# Nanobody substitutions against an Entamoeba rhodanese domain-containing protein

The target is a rhodanese domain-containing protein from Entamoeba.

Target sequence: MSCMSIIPSRLDYINCKDVVELITSNSNKKRFIIIDVRGNDVGDLVIHTAINIPSPNFKETATSLASIYKDYDLIIIHCMMSQTRGPTCAMILNECFKKEKYKESHVQIRILRGGFERFYSEYGERRELFDVVH

Starting nanobody, numbered sequentially along the chain: EVQLVESGGRLVRTGGSLRLSCAASGSISRIVLMGWFRQAPGKEREVVALIDSRRGGTWHADFVKGRFTISRDNAKNTVYLQMNSLKPEDTAVYYCAAKLPASIDFYWGQGTQVTVSS

A model of the two together, with the target as the first chain:
């Protein structure tokens, strides 16, 4: 039996400290995008460089996101706590990447463990890690 | 804090071609996505094409696939929409748009009118 029948999952979690490294040093020069799927609970801040695509709208946009970011290394998705909305949106995007046209894409999808709540709890004092919502 | 100025809209015949331009200024280093939307009279604004500002990945709506191409020059301040094989159905005001971090909505240009005659 060929080992090629074992294809690694694109989905996994990423810890806050690793996102901080990406935003600051990015020593491995990863091509990444952070997508915040919070809706009405988005407050005054998002994680630095994140774009907000509320989870109710995510299914409509997932096809475009897959096409735009198919050559990135990482797509990081989160909501407030990454327990429901974040994982759901990540699974929707993962389904898009199962299409034959993405078989050459190596992009990985990561759910931020603990979501915005944990990130803010651990790193809220470091203002450079956030952008102000307008 | 981002300004977008479109140009290039005009009257063209069916089957013709047109290139729209969008110059961005202001806080352009923060732009994550740029794109083109269009709005025909009496219809909702609809997305036509999007481009990633960093790596240049693109997406095109199915109704324009194969006919329109979004692109960006290497200076990263100008985005284009090359429109080929134009149809009367493509008649609309075309808007340049930019998405920044922490922005709920896109920033919009003033729009440029494209009219495709029979």

All structures and outcomes are computed rather than measured, with each effect drawn from a comparison of predicted interfaces.

Trial 1. With p.Arg54Pro in CDR2, the nanobody is expected to be a much weaker binder than the starting design. Arg54 only grazes target Phe32 and Tyr72, yet the variant cannot be placed reliably on the target. Proline restricts the backbone and may distort the loop.

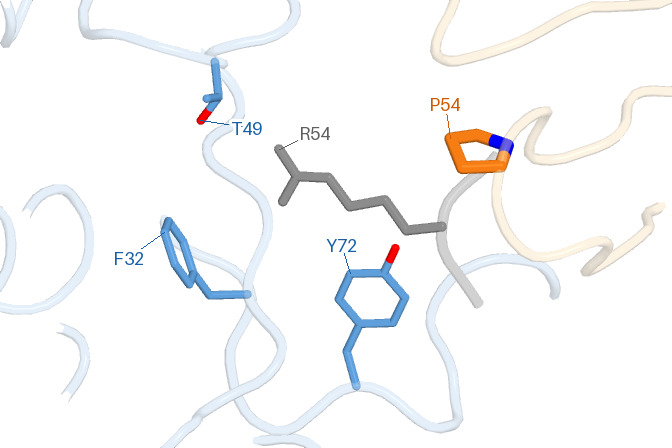
Binder p.Arg54Pro near target Phe32, Thr49 and Tyr72, with the old side chain gray, the new one orange and target residues blue. The close-ups each come from a single predicted structure, whose polar contacts are dashed; the text counts only contacts that most of the models share.

Trial 2. Combining p.Val32Thr and p.Leu33Trp in CDR1 with p.Asp52Ser and p.Thr58Gln in CDR2 is expected to give a far weaker binder than the start. The original residues contact target Ile51, Ser67, Ile68, Tyr69 and Tyr72. No dependable pose emerges, and the four effects cannot be separated.

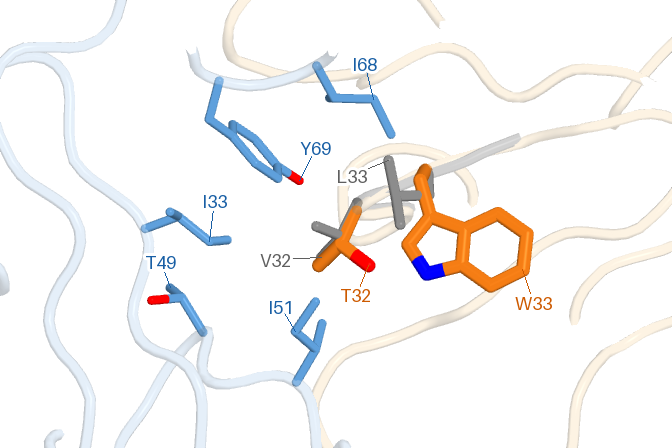
Binder p.Leu33Trp and p.Val32Thr, overlaid on the earlier pose, near target Ile51, Ile68 and Tyr69.

Trial 3. The CDR1 substitution p.Val32Ala is expected to make a stronger binder, which becomes the best design so far. Valine rests against target Ile51, whereas alanine hardly reaches it. Binder Lys99 and Pro101 also lose packing against target Ile51 and Asp131, respectively. These losses do not explain the gain, though a smaller residue may relieve crowding.

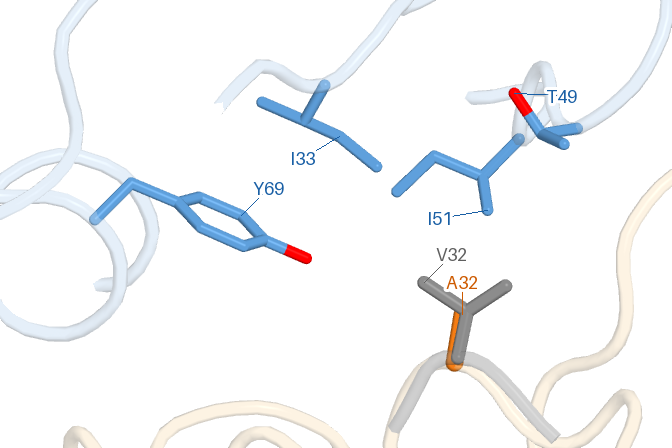
Binder p.Val32Ala near target Ile33, Thr49, Ile51 and Tyr69.

Trial 4. A variant adding p.Thr58Val in CDR2 and p.Ile104Val in CDR3 is expected to be a weaker binder than the best design so far. Position 58 keeps its backbone hydrogen bond to target Ser67, while position 104 goes from packing against target Val133 to skimming it and Asn52. Reduced hydrophobic contact is a plausible cause, but neither substitution is tested alone.

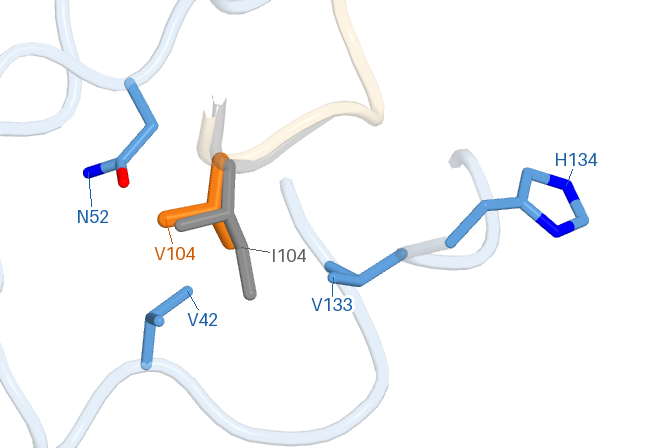
Binder p.Ile104Val near target Val42, Asn52, Val133 and His134.

Trial 5. Together, p.Arg55Met, p.Gly57Pro and p.Trp59Asn in CDR2 and p.Pro101Asn in CDR3 are expected to yield a much weaker binder. Trp59's packing across the target helix at Ser64, Ser67 and Ile68 gives way to a hydrogen bond to the Ile68 backbone, and the other new residues make only glancing contacts. The nanobody shifts, and its Asp52 loses the hydrogen bond to target Tyr72, suggesting broad disruption around CDR2.

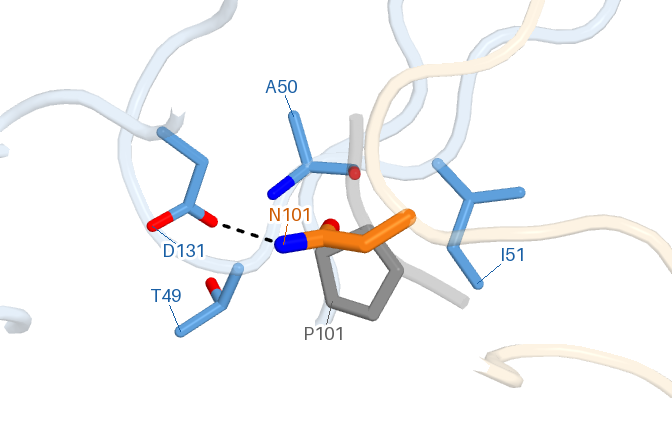
Binder p.Pro101Asn near target Thr49, Ala50, Ile51 and Asp131.

Trial 6. After p.Ala102Asp in CDR3, a far weaker binder is expected. Ala102 lies against target Asp131 and shares a backbone hydrogen bond with target His134. The variant has no reliable placement, possibly because the larger, negative side chain crowds and repels Asp131.

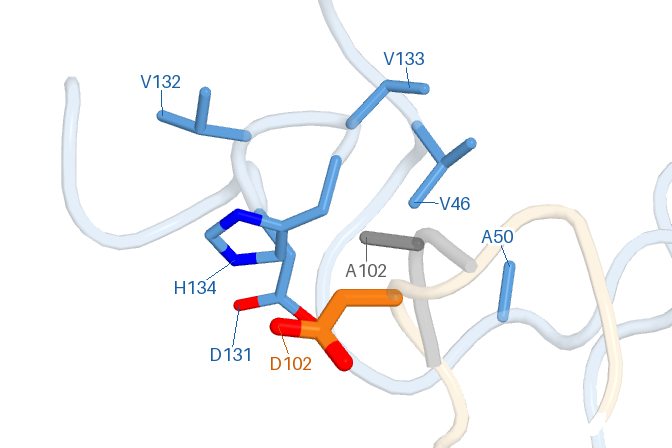
Binder p.Ala102Asp, overlaid on the earlier pose, near target Ala50, Asp131 and His134.

Trial 7. Pairing p.Gly57Val in CDR2 with p.Lys99Gln in CDR3 is expected to produce a much weaker binder. Beforehand, Gly57 brushes target Ile68 and Lys99 hydrogen-bonds to the backbone of target Asn52; afterwards, the pose is uncertain. The loop may need glycine's flexibility, although either substitution could be responsible.

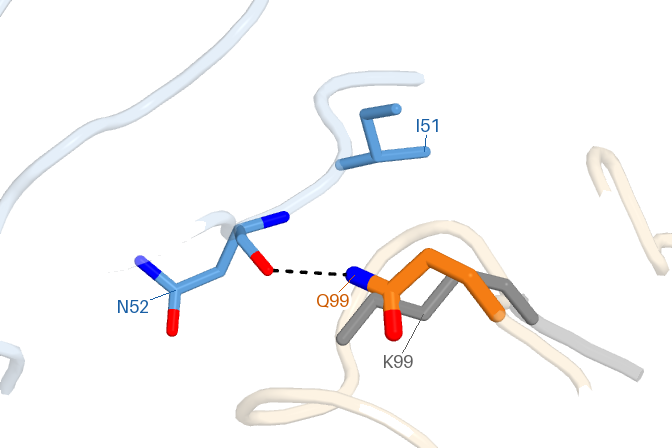
Binder p.Lys99Gln near target Ile51 and Asn52.

Trial 8. With p.Leu33Ile in CDR1 and p.Arg55Leu in CDR2, the design is expected to be a stronger binder, and both are carried forward. Position 33 still packs against target Ile68. Leu55 keeps arginine's contacts with target Arg31 and Tyr72, adds Asp71, and removes a positive charge beside Arg31, which may relieve repulsion. Elsewhere, binder Arg54 gains a hydrogen bond to the target Phe32 backbone, while binder Leu50, Asp52 and Trp59 lose packing against Ile68. The credit belongs to the pair.

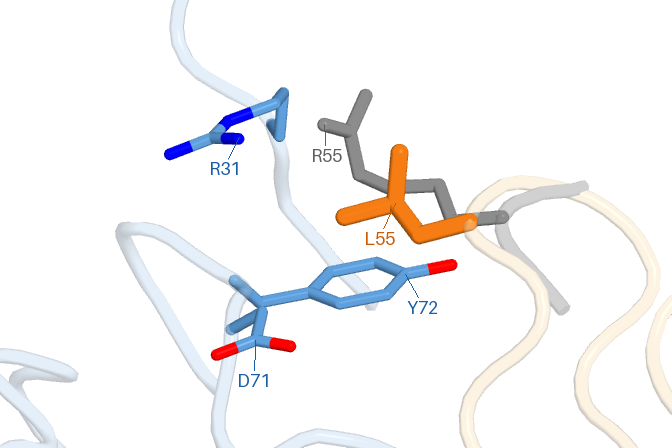
Binder p.Arg55Leu near target Arg31, Asp71 and Tyr72.

Trial 9. Adding p.Asp52Glu in CDR2 and p.Lys99Leu, p.Pro101Thr and p.Phe106Trp in CDR3 is expected to give a stronger binder, and all four enter the best design so far. The longer Glu52 reaches target Ile68 while retaining contact with Tyr69 and the hydrogen bond to Tyr72. Leu99 lies against target Ile51 without lysine's bond to Asn52, Thr101 stays on target Thr49, and position 106 still has no consistent contact. Binder Arg30 and Ile104 gain packing against target His134 and Val42, respectively. The added packing may help, but no single cause is isolated.

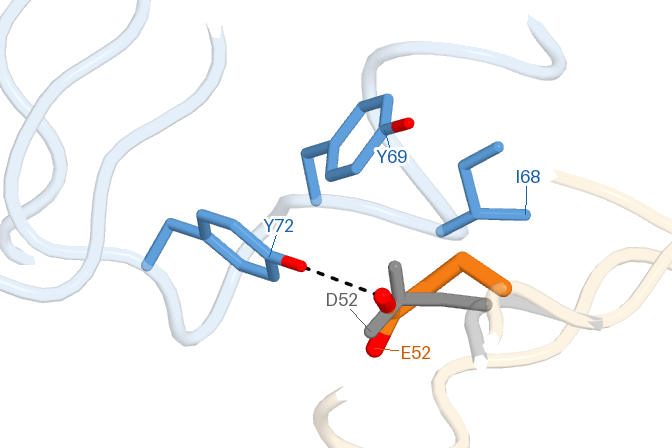
Binder p.Asp52Glu near target Ile68, Tyr69 and Tyr72.

Trial 10. The set p.Arg30Asn, p.Ile33Leu, p.Glu52Asp and p.Ile104Phe, spanning all three CDRs, is expected to make a much weaker binder. Asn30 loses arginine's contact with target His134. Positions 33 and 52 keep their partners, Phe104 adds target Asn52, and binder Leu50 and Trp59 regain target Ile68. Losing Arg30 or enlarging position 104 may outweigh these additions.

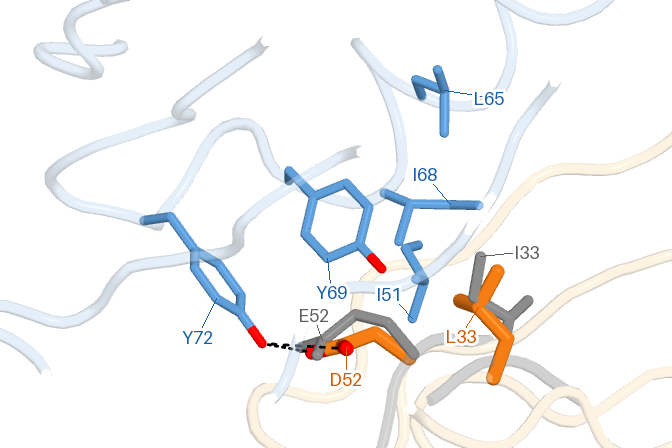
Binder p.Glu52Asp and p.Ile33Leu near target Ile51, Ile68, Tyr69 and Tyr72.

Trial 11. From p.Arg30Ser, p.Arg54Tyr, p.Leu55Ile and p.Leu99Ile, a weaker binder is expected. Both isoleucines preserve the leucines' contacts, and Tyr54 packs against target Arg31 as well as Tyr72. Ser30 no longer reaches target His134, which again hints that the long arginine matters, without proving it.

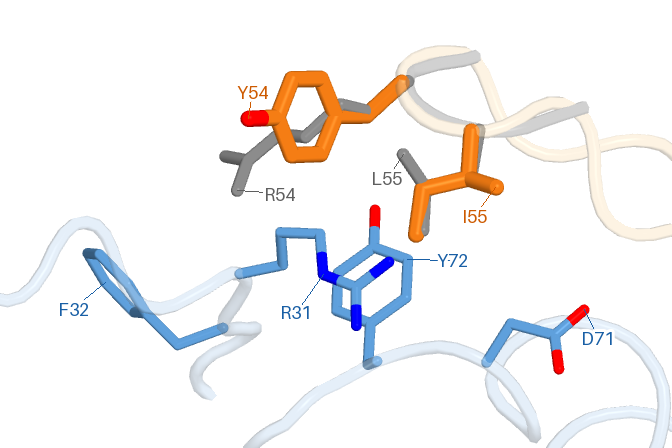
Binder p.Leu55Ile and p.Arg54Tyr near target Arg31, Phe32, Asp71 and Tyr72.

Trial 12. On its own, p.Leu55Gly in CDR2 is expected to leave a weaker binder. Glycine gives up packing against target Arg31, Asp71 and Tyr72, keeping only faint contact with Arg31. A new salt bridge from binder Glu52 to Arg31 apparently does not compensate for the missing side chain.

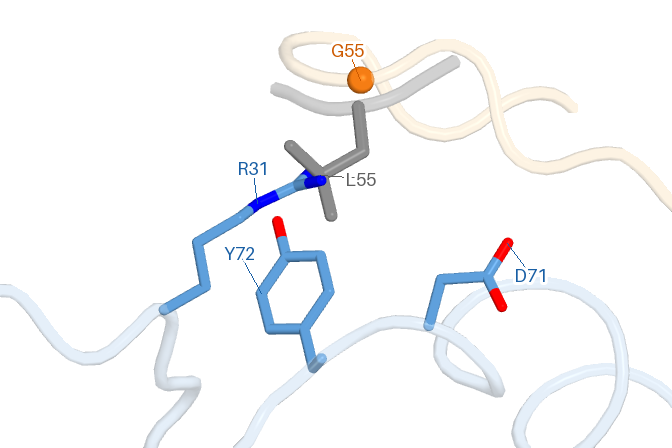
Binder p.Leu55Gly near target Arg31, Asp71 and Tyr72.

Trial 13. Carrying p.Glu52Asp and p.Arg54Pro in CDR2 with p.Thr101Pro and p.Ser103Ala in CDR3, the nanobody is expected to be a far weaker binder. Positions 101 and 103 keep their contacts, but binder positions 52, 54 and 55 lose packing against target Ile68, Tyr72 and Asp71, respectively. Binder Arg30 trades target His134 for a salt bridge to Asp131, and binder Ile104 trades target Val42 for a backbone hydrogen bond to His134. Given trial 1, Pro54 is a likely contributor.

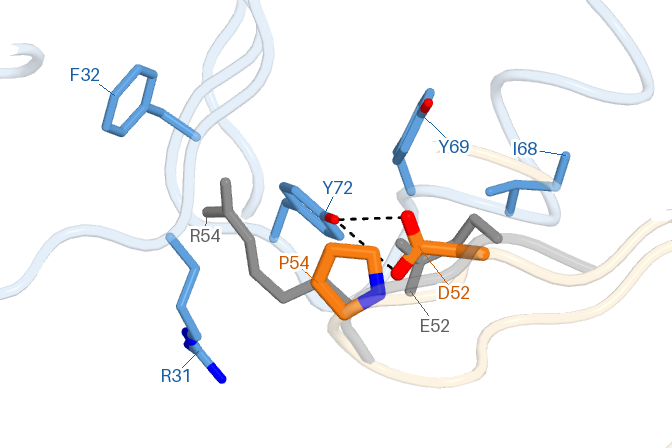
Binder p.Glu52Asp and p.Arg54Pro near target Phe32, Ile68, Tyr69 and Tyr72.

Trial 14. In CDR1, p.Ala32Ile is expected to produce a much weaker binder. Alanine lightly touches target Ile51 and Tyr69; isoleucine packs against Ile51, while binder Arg30 loses target His134. Together with trial 3, this suggests that bulk here disturbs the fit of the loop.

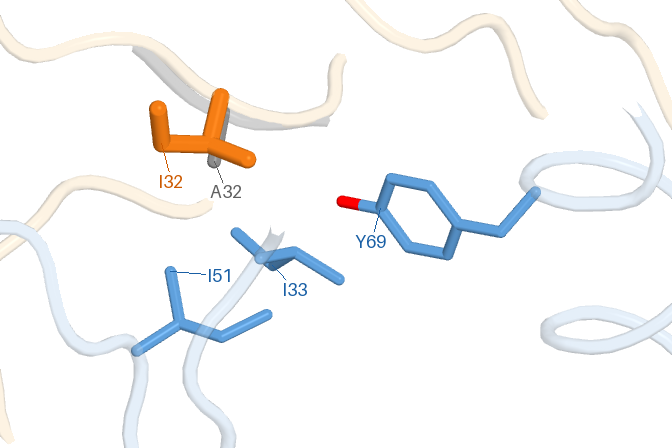
Binder p.Ala32Ile near target Ile33, Ile51 and Tyr69.

Trial 15. With p.Leu99His in CDR3, predicted binding is essentially unchanged, and the best design so far keeps leucine. Packing against target Ile51 is replaced by a hydrogen bond to the target Asn52 backbone, apparently an even exchange.

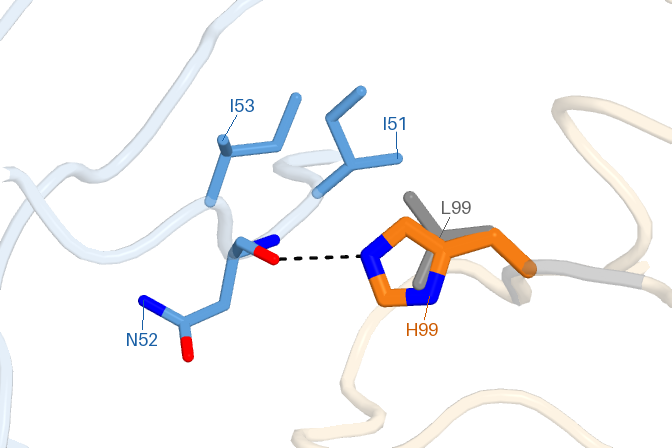
Binder p.Leu99His near target Ile51, Asn52 and Ile53.

Trial 16. The CDR2 variant p.Glu52Phe is expected to be a far weaker binder. Glu52 fits against target Ile68, Tyr69 and Tyr72 and hydrogen-bonds to Tyr72, whereas the variant finds no convincing pose. The phenyl ring cannot make that bond and may be too bulky.

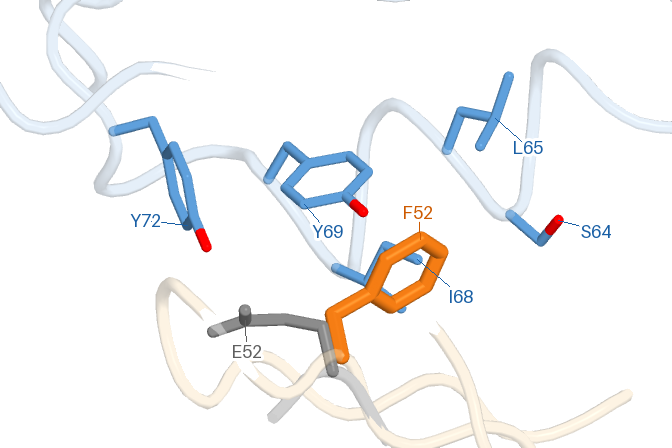
Binder p.Glu52Phe, overlaid on the earlier pose, near target Ile68, Tyr69 and Tyr72.

The best design overall comes from trial 9 and carries p.Val32Ala, p.Leu33Ile, p.Asp52Glu, p.Arg55Leu, p.Lys99Leu, p.Pro101Thr and p.Phe106Trp. Its interface is confidently predicted, and it is expected to be a much stronger binder than the start.

Final sequence: EVQLVESGGRLVRTGGSLRLSCAASGSISRIAIMGWFRQAPGKEREVVALIESRLGGTWHADFVKGRFTISRDNAKNTVYLQMNSLKPEDTAVYYCAALLTASIDWYWGQGTQVTVSS

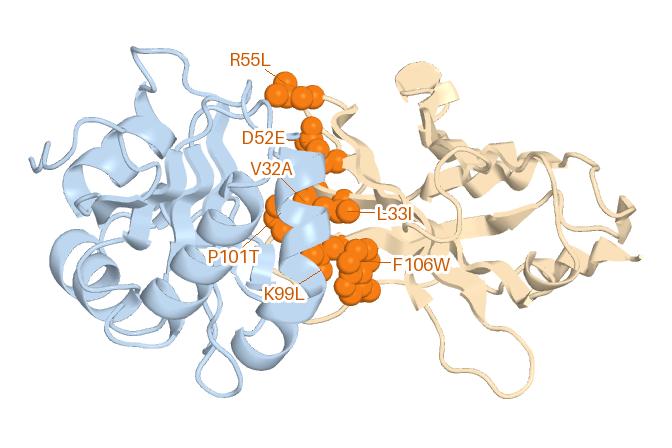
The final complex, with the target pale blue, the binder pale orange and side chains that differ from the start as orange spheres.

Around target Ile68, Tyr69 and Tyr72, the predictions favor an aliphatic residue at binder position 33, a hydrogen-bonding carboxylate at 52 and leucine at 55, with binder Thr58 and Trp59 along the same helix. Facing target Ile51, they favor a small alanine at binder position 32 and accept leucine or histidine at 99. At the target's C-terminal end, they favor binder Ala102 and, less certainly, Arg30 and Ile104. They disfavor bulk at binder position 32, phenylalanine at 52, proline at 54, glycine at 55 and aspartate at 102.